Side-chain variants of a minibinder against Cmr5

The target was the CRISPR type III-B/RAMP module-associated protein Cmr5.

Target sequence: MTSYGRSEDEWITLTEAGQEFLVERARLARTTSYTELNTTLVRRTGLPGFDFGREADRAAMGQLLYRVVAANRPQTKLMISALVIYLNGNDAGSGFYALAQQLGELPQRATATAKEEFWIGQVKALYAYYGKAGAKPGR

Starting binder sequence: MKEKYKKIISENFDEEDLEFLIDVLMDIGFDENKKEEIKEYLKEYRESFKEVLENNNLGPLAIILDIYLMPPEEKKEFLKEFEEFLKEENEENQ

The two are predicted to dock like this:
């Protein structure tokens, strides 16, 4: 069955590539944008990119981030989509907070301050989780 | 949770269902001052978010609305970066 015009095999491929990319960004202690994520997915998978001029593709990117979080969260207990921000706002945006509320990580009607603190906490925790690659003492 | 979205998806998506969805979006944190603009969007694009609601996941709708509600200059810049990507993709695939 297709979702947003893509097959399940395409979704699996995009999800794996999306998680790999966001893990790389976490290791570098850097965020990314929706545009950079989209560009990277096209380059690495060869699959058609998301056209953000189309409403359906804006929704499809949200579905991708949901899938990436679902794949990553069992291991990390974190929402790796925290690393994807709107450059104009320096914030993960309402999609991130909606998912956090759905997962029980953030209360309904959280204040703007609580949301920002949650987002920053997730980003910092992701950096700490993945930053260990160069931090382990000796062998 | 699935049950509350089934009414919105049905062919009888009425004003009460719309008001329910609006209340959920306000709980997510969308600006009350934008409520009417959001309502007009939802009326026009009901089919676009139907699959979102079937998956019991409001994140995709929230992303649609974040972009829809961007101030014009910010929206233009956001979409311009994406348009430039599409041009580069076509050239690389020659």

All structures and binding outcomes here came from computed models of the complex, and none was measured.

Round 1 made the edit F82->E in the binder's fourth helix. With it included, the binder was predicted to underperform the starting design, which remained the baseline. An aromatic ring had become a charged carboxylate, but neither sequence could be placed reliably on the target, so contacts could not explain the difference.

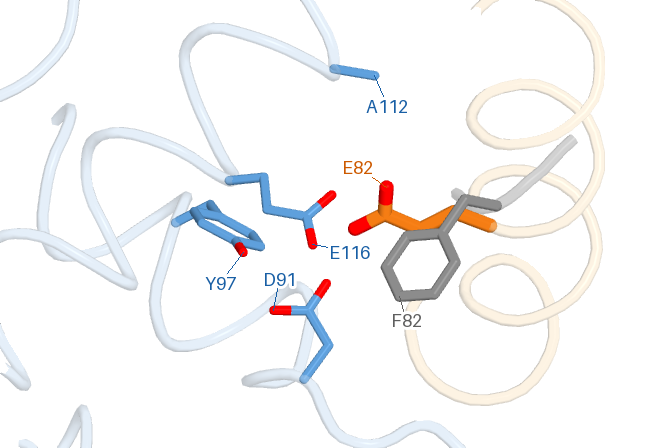
F82->E near target D91, Y97, A112 and E116, with the old binder laid onto the new pose, the old side chain gray, the new one orange and target residues blue. Throughout, dashed lines are the polar contacts of just the one model drawn; a bond that most other predictions lack is treated as absent in the text.

Round 2 introduced P60->A in the third helix. This form of the binder gripped the target far more tightly in the prediction and became the baseline. The complex now had a well-defined arrangement, with binder A60 resting against target A59. Proline restricts the backbone and lacks an amide hydrogen, so alanine may have suited the helix better while staying small enough for a close approach.

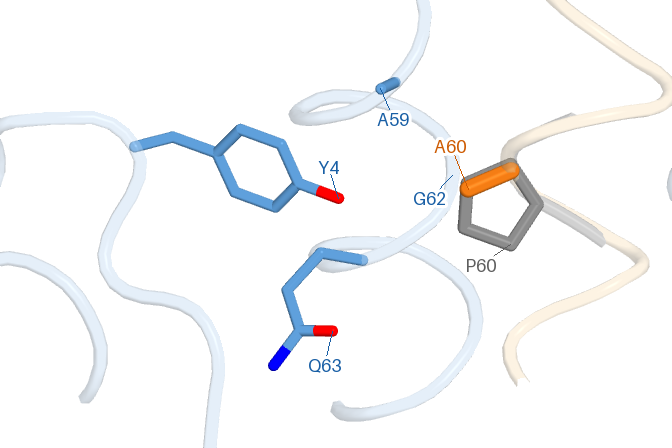
P60->A beside target Y4, A59, G62 and Q63.

In round 3, the F49->L variant, altered in the second helix, was predicted to engage the target more strongly than the baseline did. The phenylalanine had made no consistent target contact, whereas the leucine grazed target E55, and binder I64 replaced binder Y41 against that glutamate. The smaller side chain perhaps helped indirectly, by letting the helices settle differently. The edit was carried forward alongside P60->A.

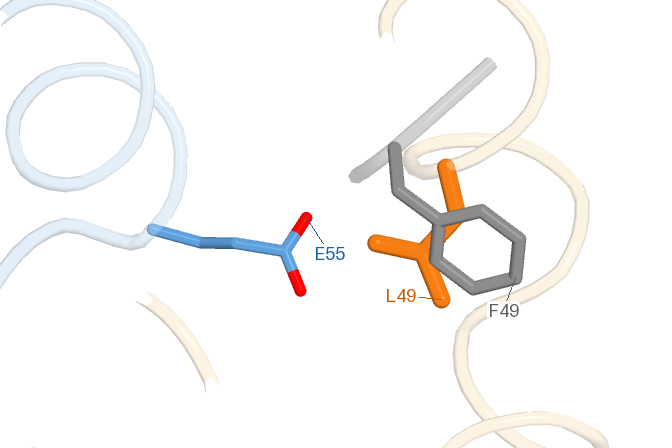
F49->L beside target E55.

Round 4 tested S48->H in the second helix. A binder carrying it was expected to fall far short of the baseline. The serine had hydrogen-bonded to target E55, but the histidine found no lasting partner. Binder I63, I64 and F78 also lost contact with target M61, E55 and Y34, respectively, and new contacts elsewhere, including binder E51 with target Y4, evidently did not compensate.

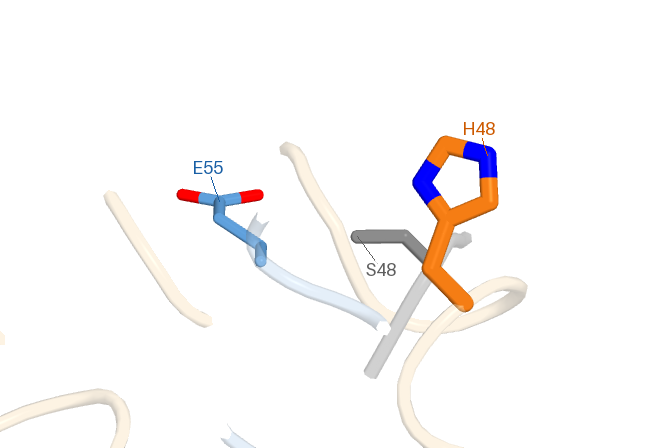
S48->H beside target E55.

Round 5 placed F30->Q in the loop after the first helix. The modelled grip of this form was far weaker than the baseline's. The phenylalanine had lain against target S94, and with glutamine the binder had no dependable placement. A flexible polar side chain may have been a poor substitute for the ring's nonpolar surface.

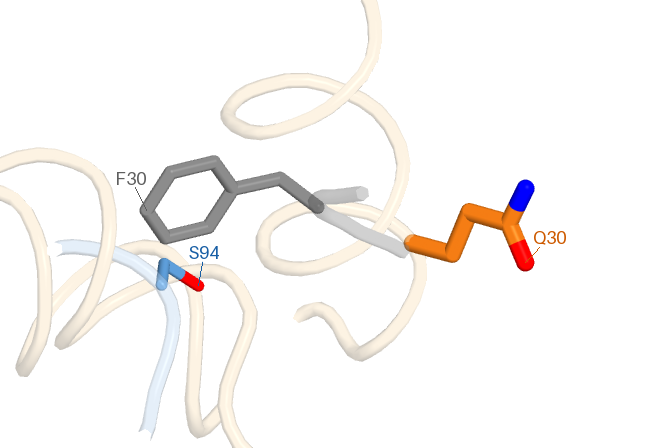
F30->Q near target S94, with the variant laid onto the earlier design's pose.

In round 6, the A62->V variant, altered in the third helix, was computed to engage the target far less strongly than the baseline did. The alanine had sat against target S94, while valine left the binding arrangement uncertain. Valine branches next to the backbone and favors helices less than alanine, so either crowding or a less stable helix was plausible.

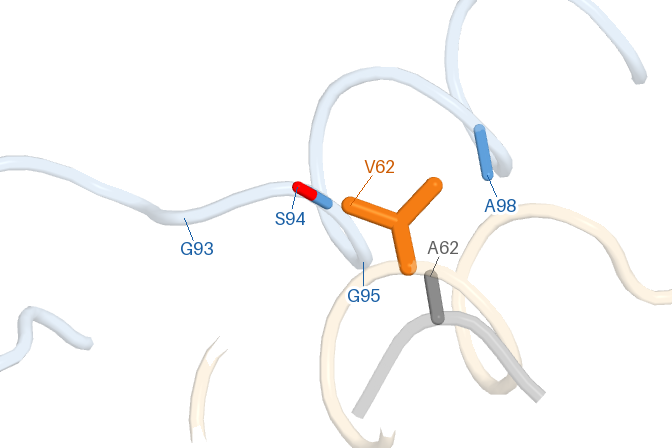
A62->V near target G93, S94, G95 and A98, with the variant laid onto the earlier design's pose.

Round 7 made the edit E74->P in the fourth helix. With proline there, the binder was predicted to trail the baseline by a wide margin. The glutamate had touched target N88, and the variant yielded no trustworthy complex. The cause may have been proline's constraint on the backbone more than the loss of that contact.

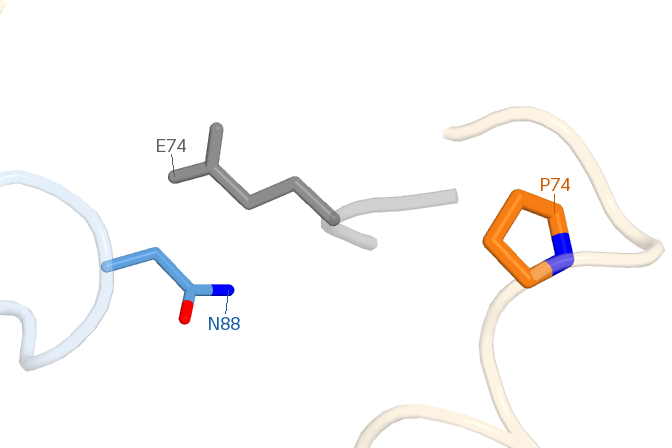
E74->P near target N88, with the variant laid onto the earlier design's pose.

Round 8 introduced A60->D in the third helix. This form held the target far less tightly than the baseline in the prediction. Alanine had fitted against target A59, but with aspartate the binder could not be positioned with confidence. A larger, charged group was probably hard to accommodate against a methyl group, where it would shed water without gaining a partner.

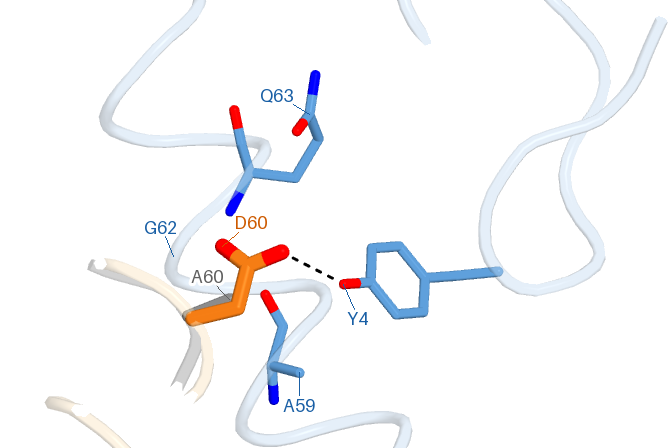
A60->D beside target Y4, A59, G62 and Q63.

In round 9, the Y45->H variant, altered in the second helix, was predicted to engage the target more strongly than the baseline did. Tyrosine had only brushed target E55, whereas histidine formed a hydrogen bond to it. The shorter side chain presumably put a donor where the carboxylate could use it, outweighing the loss of a hydrogen bond between binder D66 and target Y86. The edit joined P60->A and F49->L in the baseline.

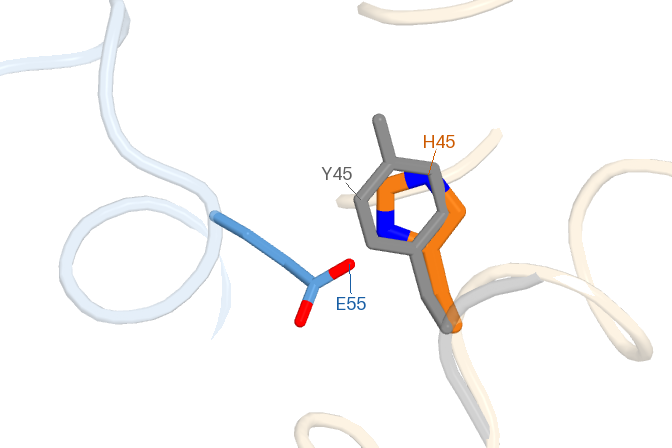
Y45->H beside target E55.

Round 10 tested E89->V toward the end of the fourth helix. With it included, the binder was expected to track the baseline closely. The glutamate had made only glancing contact with target V42, and valine made none that persisted, suggesting that the position contributed little. The edit was not kept.

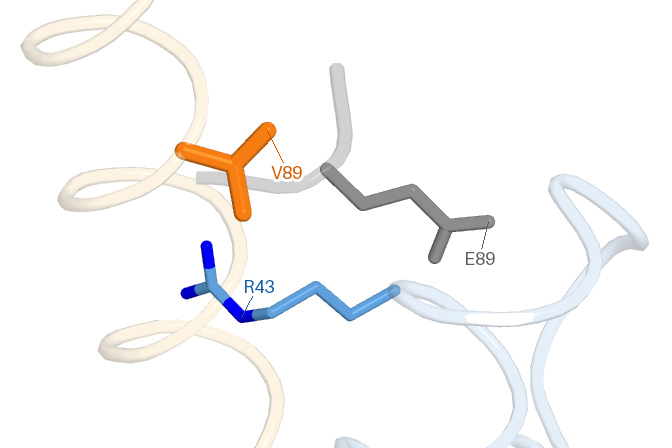
E89->V near target R43, with the old binder laid onto the new pose.

Round 11 placed I64->M in the third helix. This form gripped the target less tightly than the baseline in the model. Isoleucine had lain against target E55, R58 and A59, and methionine let go of E55. Binder I28 also left target S94, although binder D27 gained a salt bridge with target R109. The branched isoleucine may have filled the site better than a flexible, unbranched chain.

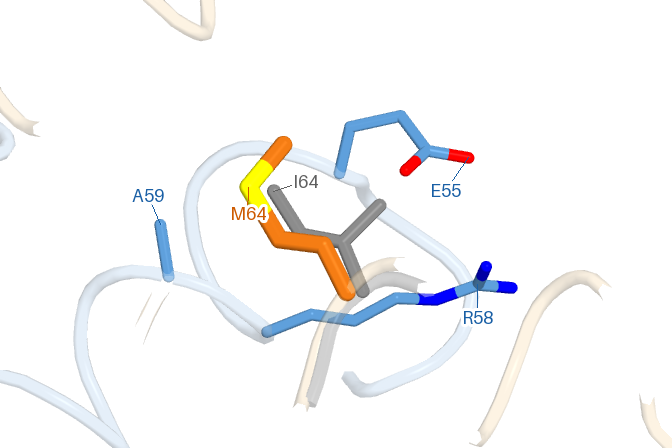
I64->M beside target E55, R58 and A59.

In round 12, the A62->Y variant was computed to engage the target far less strongly than the baseline did. Alanine's contact with target S94 gave way to an unresolved complex. Since valine had done the same, lack of room at this third-helix position was the simplest inference.

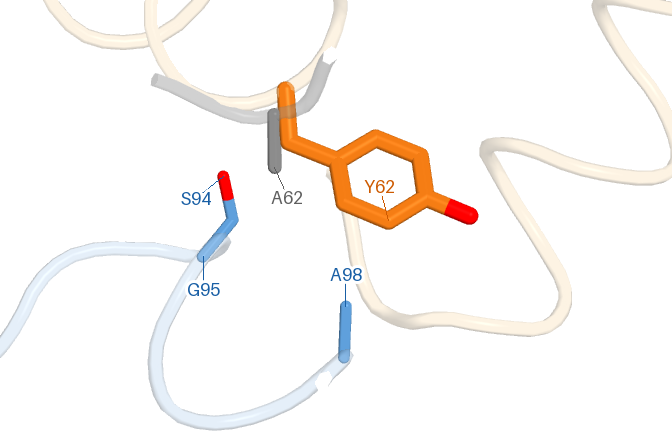
A62->Y beside target S94, G95 and A98.

Round 13 made the edit F78->V in the fourth helix. A binder that included it was predicted to underperform the baseline. The phenylalanine had nestled among target Y34, F52 and Y86, but valine reached only F52. Binder I63 also parted from target M61, and binder N57 lost its hydrogen bond to target Q63. Valine was hydrophobic but apparently too small to span this aromatic patch.

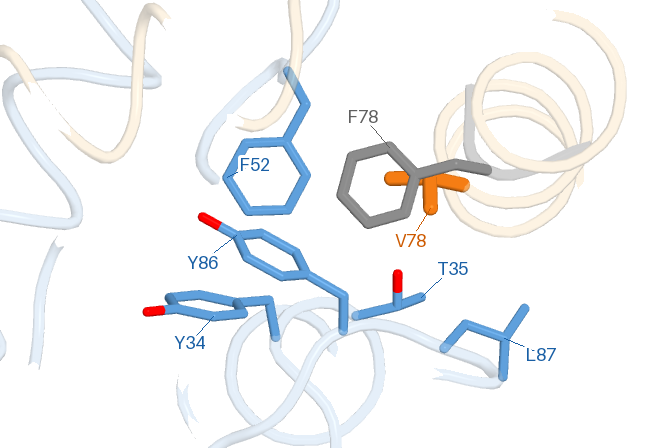
F78->V beside target Y34, T35, F52, Y86 and L87.

Round 14 introduced F30->L in the loop after the first helix. This form was predicted to grip about as tightly as the baseline and was not kept. Leucine met target S94 more lightly than phenylalanine had. Hydrogen bonds to target Q63, Q102 and K115 disappeared, while one formed between binder E74 and target N88. Set beside the glutamine result, this suggested that nonpolar bulk mattered more than aromaticity.

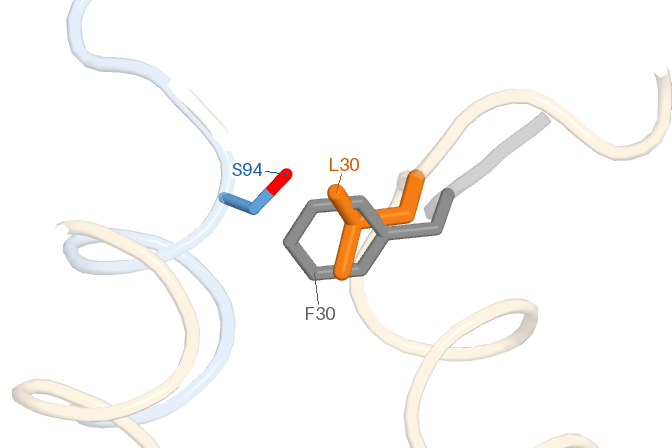
F30->L beside target S94.

In round 15, the E74->A variant engaged the target about as strongly as the baseline did in the model and was set aside. Contact with target N88 became marginal, and binder D66 regained its hydrogen bond to target Y86. The glutamate thus seemed dispensable, which supported a backbone explanation for the proline result.

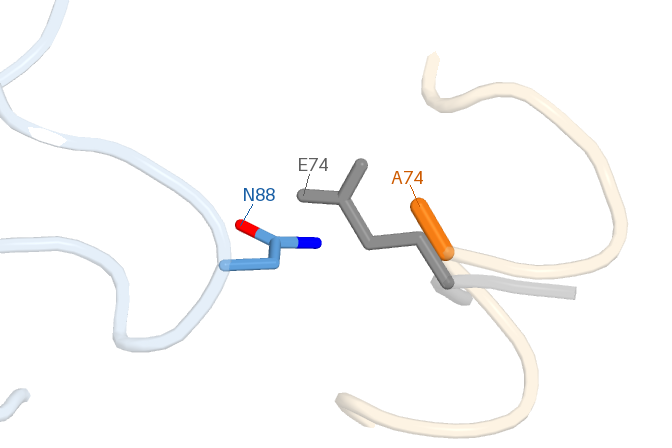
E74->A beside target N88.

Round 16 tested E74->L at the same fourth-helix position. With leucine included, the binder was expected to stay level with the baseline, which was retained. Where glutamate had rested on target N88, leucine skimmed both L87 and N88, and the bond from binder D66 to target Y86 reappeared. Added hydrophobic surface apparently found little to bury itself against.

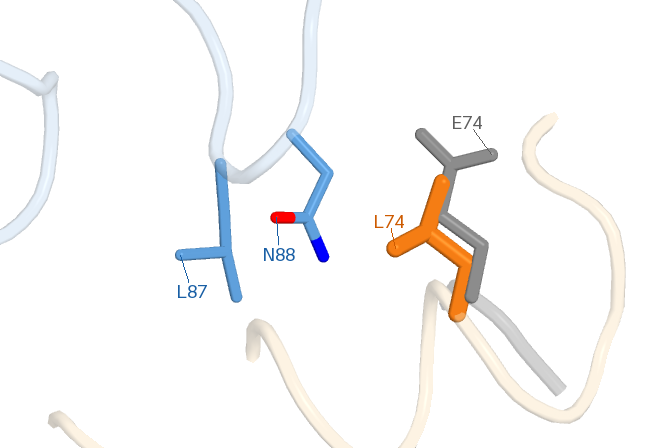
E74->L beside target L87 and N88.

Round 17 placed F85->Q in the fourth helix. The computed grip of this form was about equal to the baseline's, and the edit was not adopted. Phenylalanine had covered target T39 and V42, while glutamine kept only T39. Binder L86 took up contact with V42 and binder D66 bonded to target Y86, which may have offset the loss.

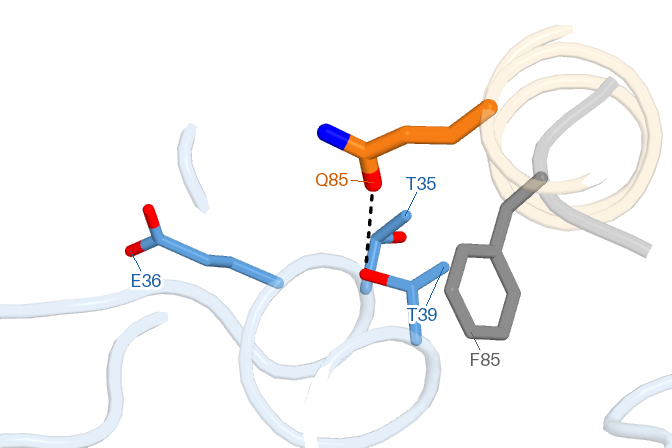
F85->Q near target T35, E36 and T39, with the old binder laid onto the new pose.

In round 18, the S48->K variant was predicted to engage the target far less strongly than the baseline did. The serine's hydrogen bond to target E55 vanished, lysine made no stable contact, and binder H45 and L49 also lost their hold on E55. An opposite charge was therefore not enough. Like histidine, lysine was probably too large to take the place of a short hydroxyl side chain.

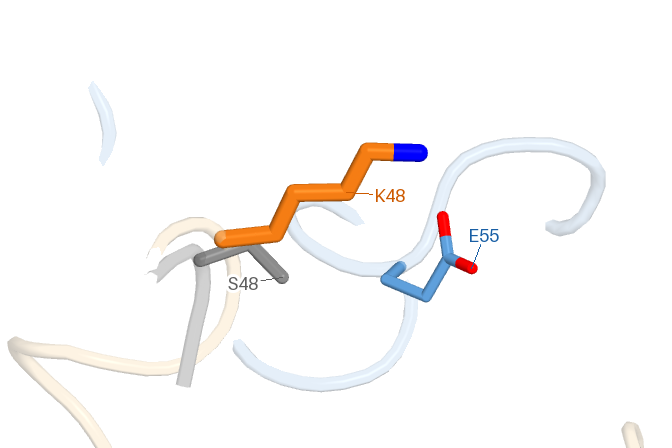
S48->K beside target E55.

Round 19 made the loop edit F30->H. With it included, the binder was predicted to underperform the baseline. Histidine hydrogen-bonded to target S94, where phenylalanine had simply rested. However, the backbones of binder I28 and N56 lost their hydrogen bonds to target K115 and Q102, and binder L58 left Q102. Leucine had lost the same backbone bonds without penalty, so polarity at position 30 seemed the likelier cause, as with glutamine.

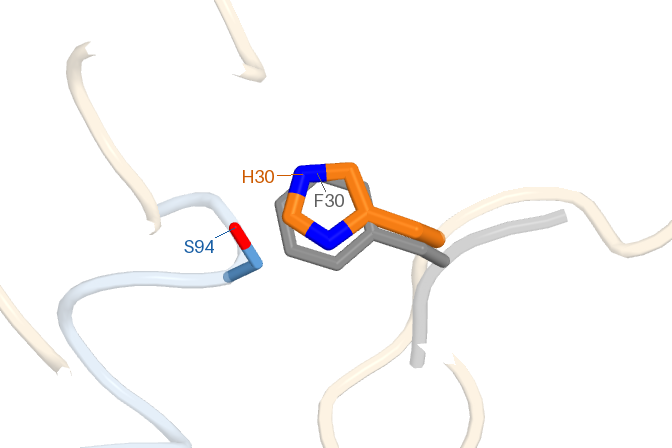
F30->H beside target S94.

The best design overall combined P60->A, F49->L and Y45->H. It was predicted to bind far better than the starting design, through a confidently modelled interface.

Final binder sequence: MKEKYKKIISENFDEEDLEFLIDVLMDIGFDENKKEEIKEYLKEHRESLKEVLENNNLGALAIILDIYLMPPEEKKEFLKEFEEFLKEENEENQ

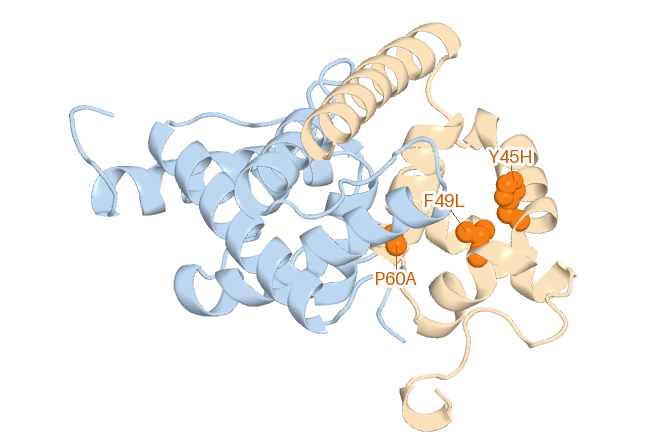
The whole final complex, with the target pale blue, the binder pale orange and the side chains changed by P60->A, F49->L and Y45->H as orange spheres.

Against Cmr5, the predictions favored a third helix that could lie close to the target, with alanine at binder positions 60 and 62 facing target A59 and S94. Larger hydrophobic residues on that helix, I63, I64 and I67, covered the surface around target R58, and isoleucine was preferred to methionine at 64. Target E55 was best served by hydrogen bonds from binder Y41, H45 and S48, with L49 alongside. A large aromatic at binder position 78 suited target Y34, F52 and Y86, and a nonpolar phenylalanine or leucine at binder position 30 suited the approach to target S94. Binder D27, I28, N56, N57 and D66 supplied further hydrogen bonds, though these positions were never varied.

The predictions disfavored proline at binder positions 60 and 74, aspartate at 60, added bulk at 48 or 62, polar side chains at 30 and a small side chain at 78. Glutamate at 82 also fared worse, though only in an uncertain complex. There was more latitude for alanine or leucine at 74, glutamine at 85 and valine at 89, all of which left predicted binding about the same.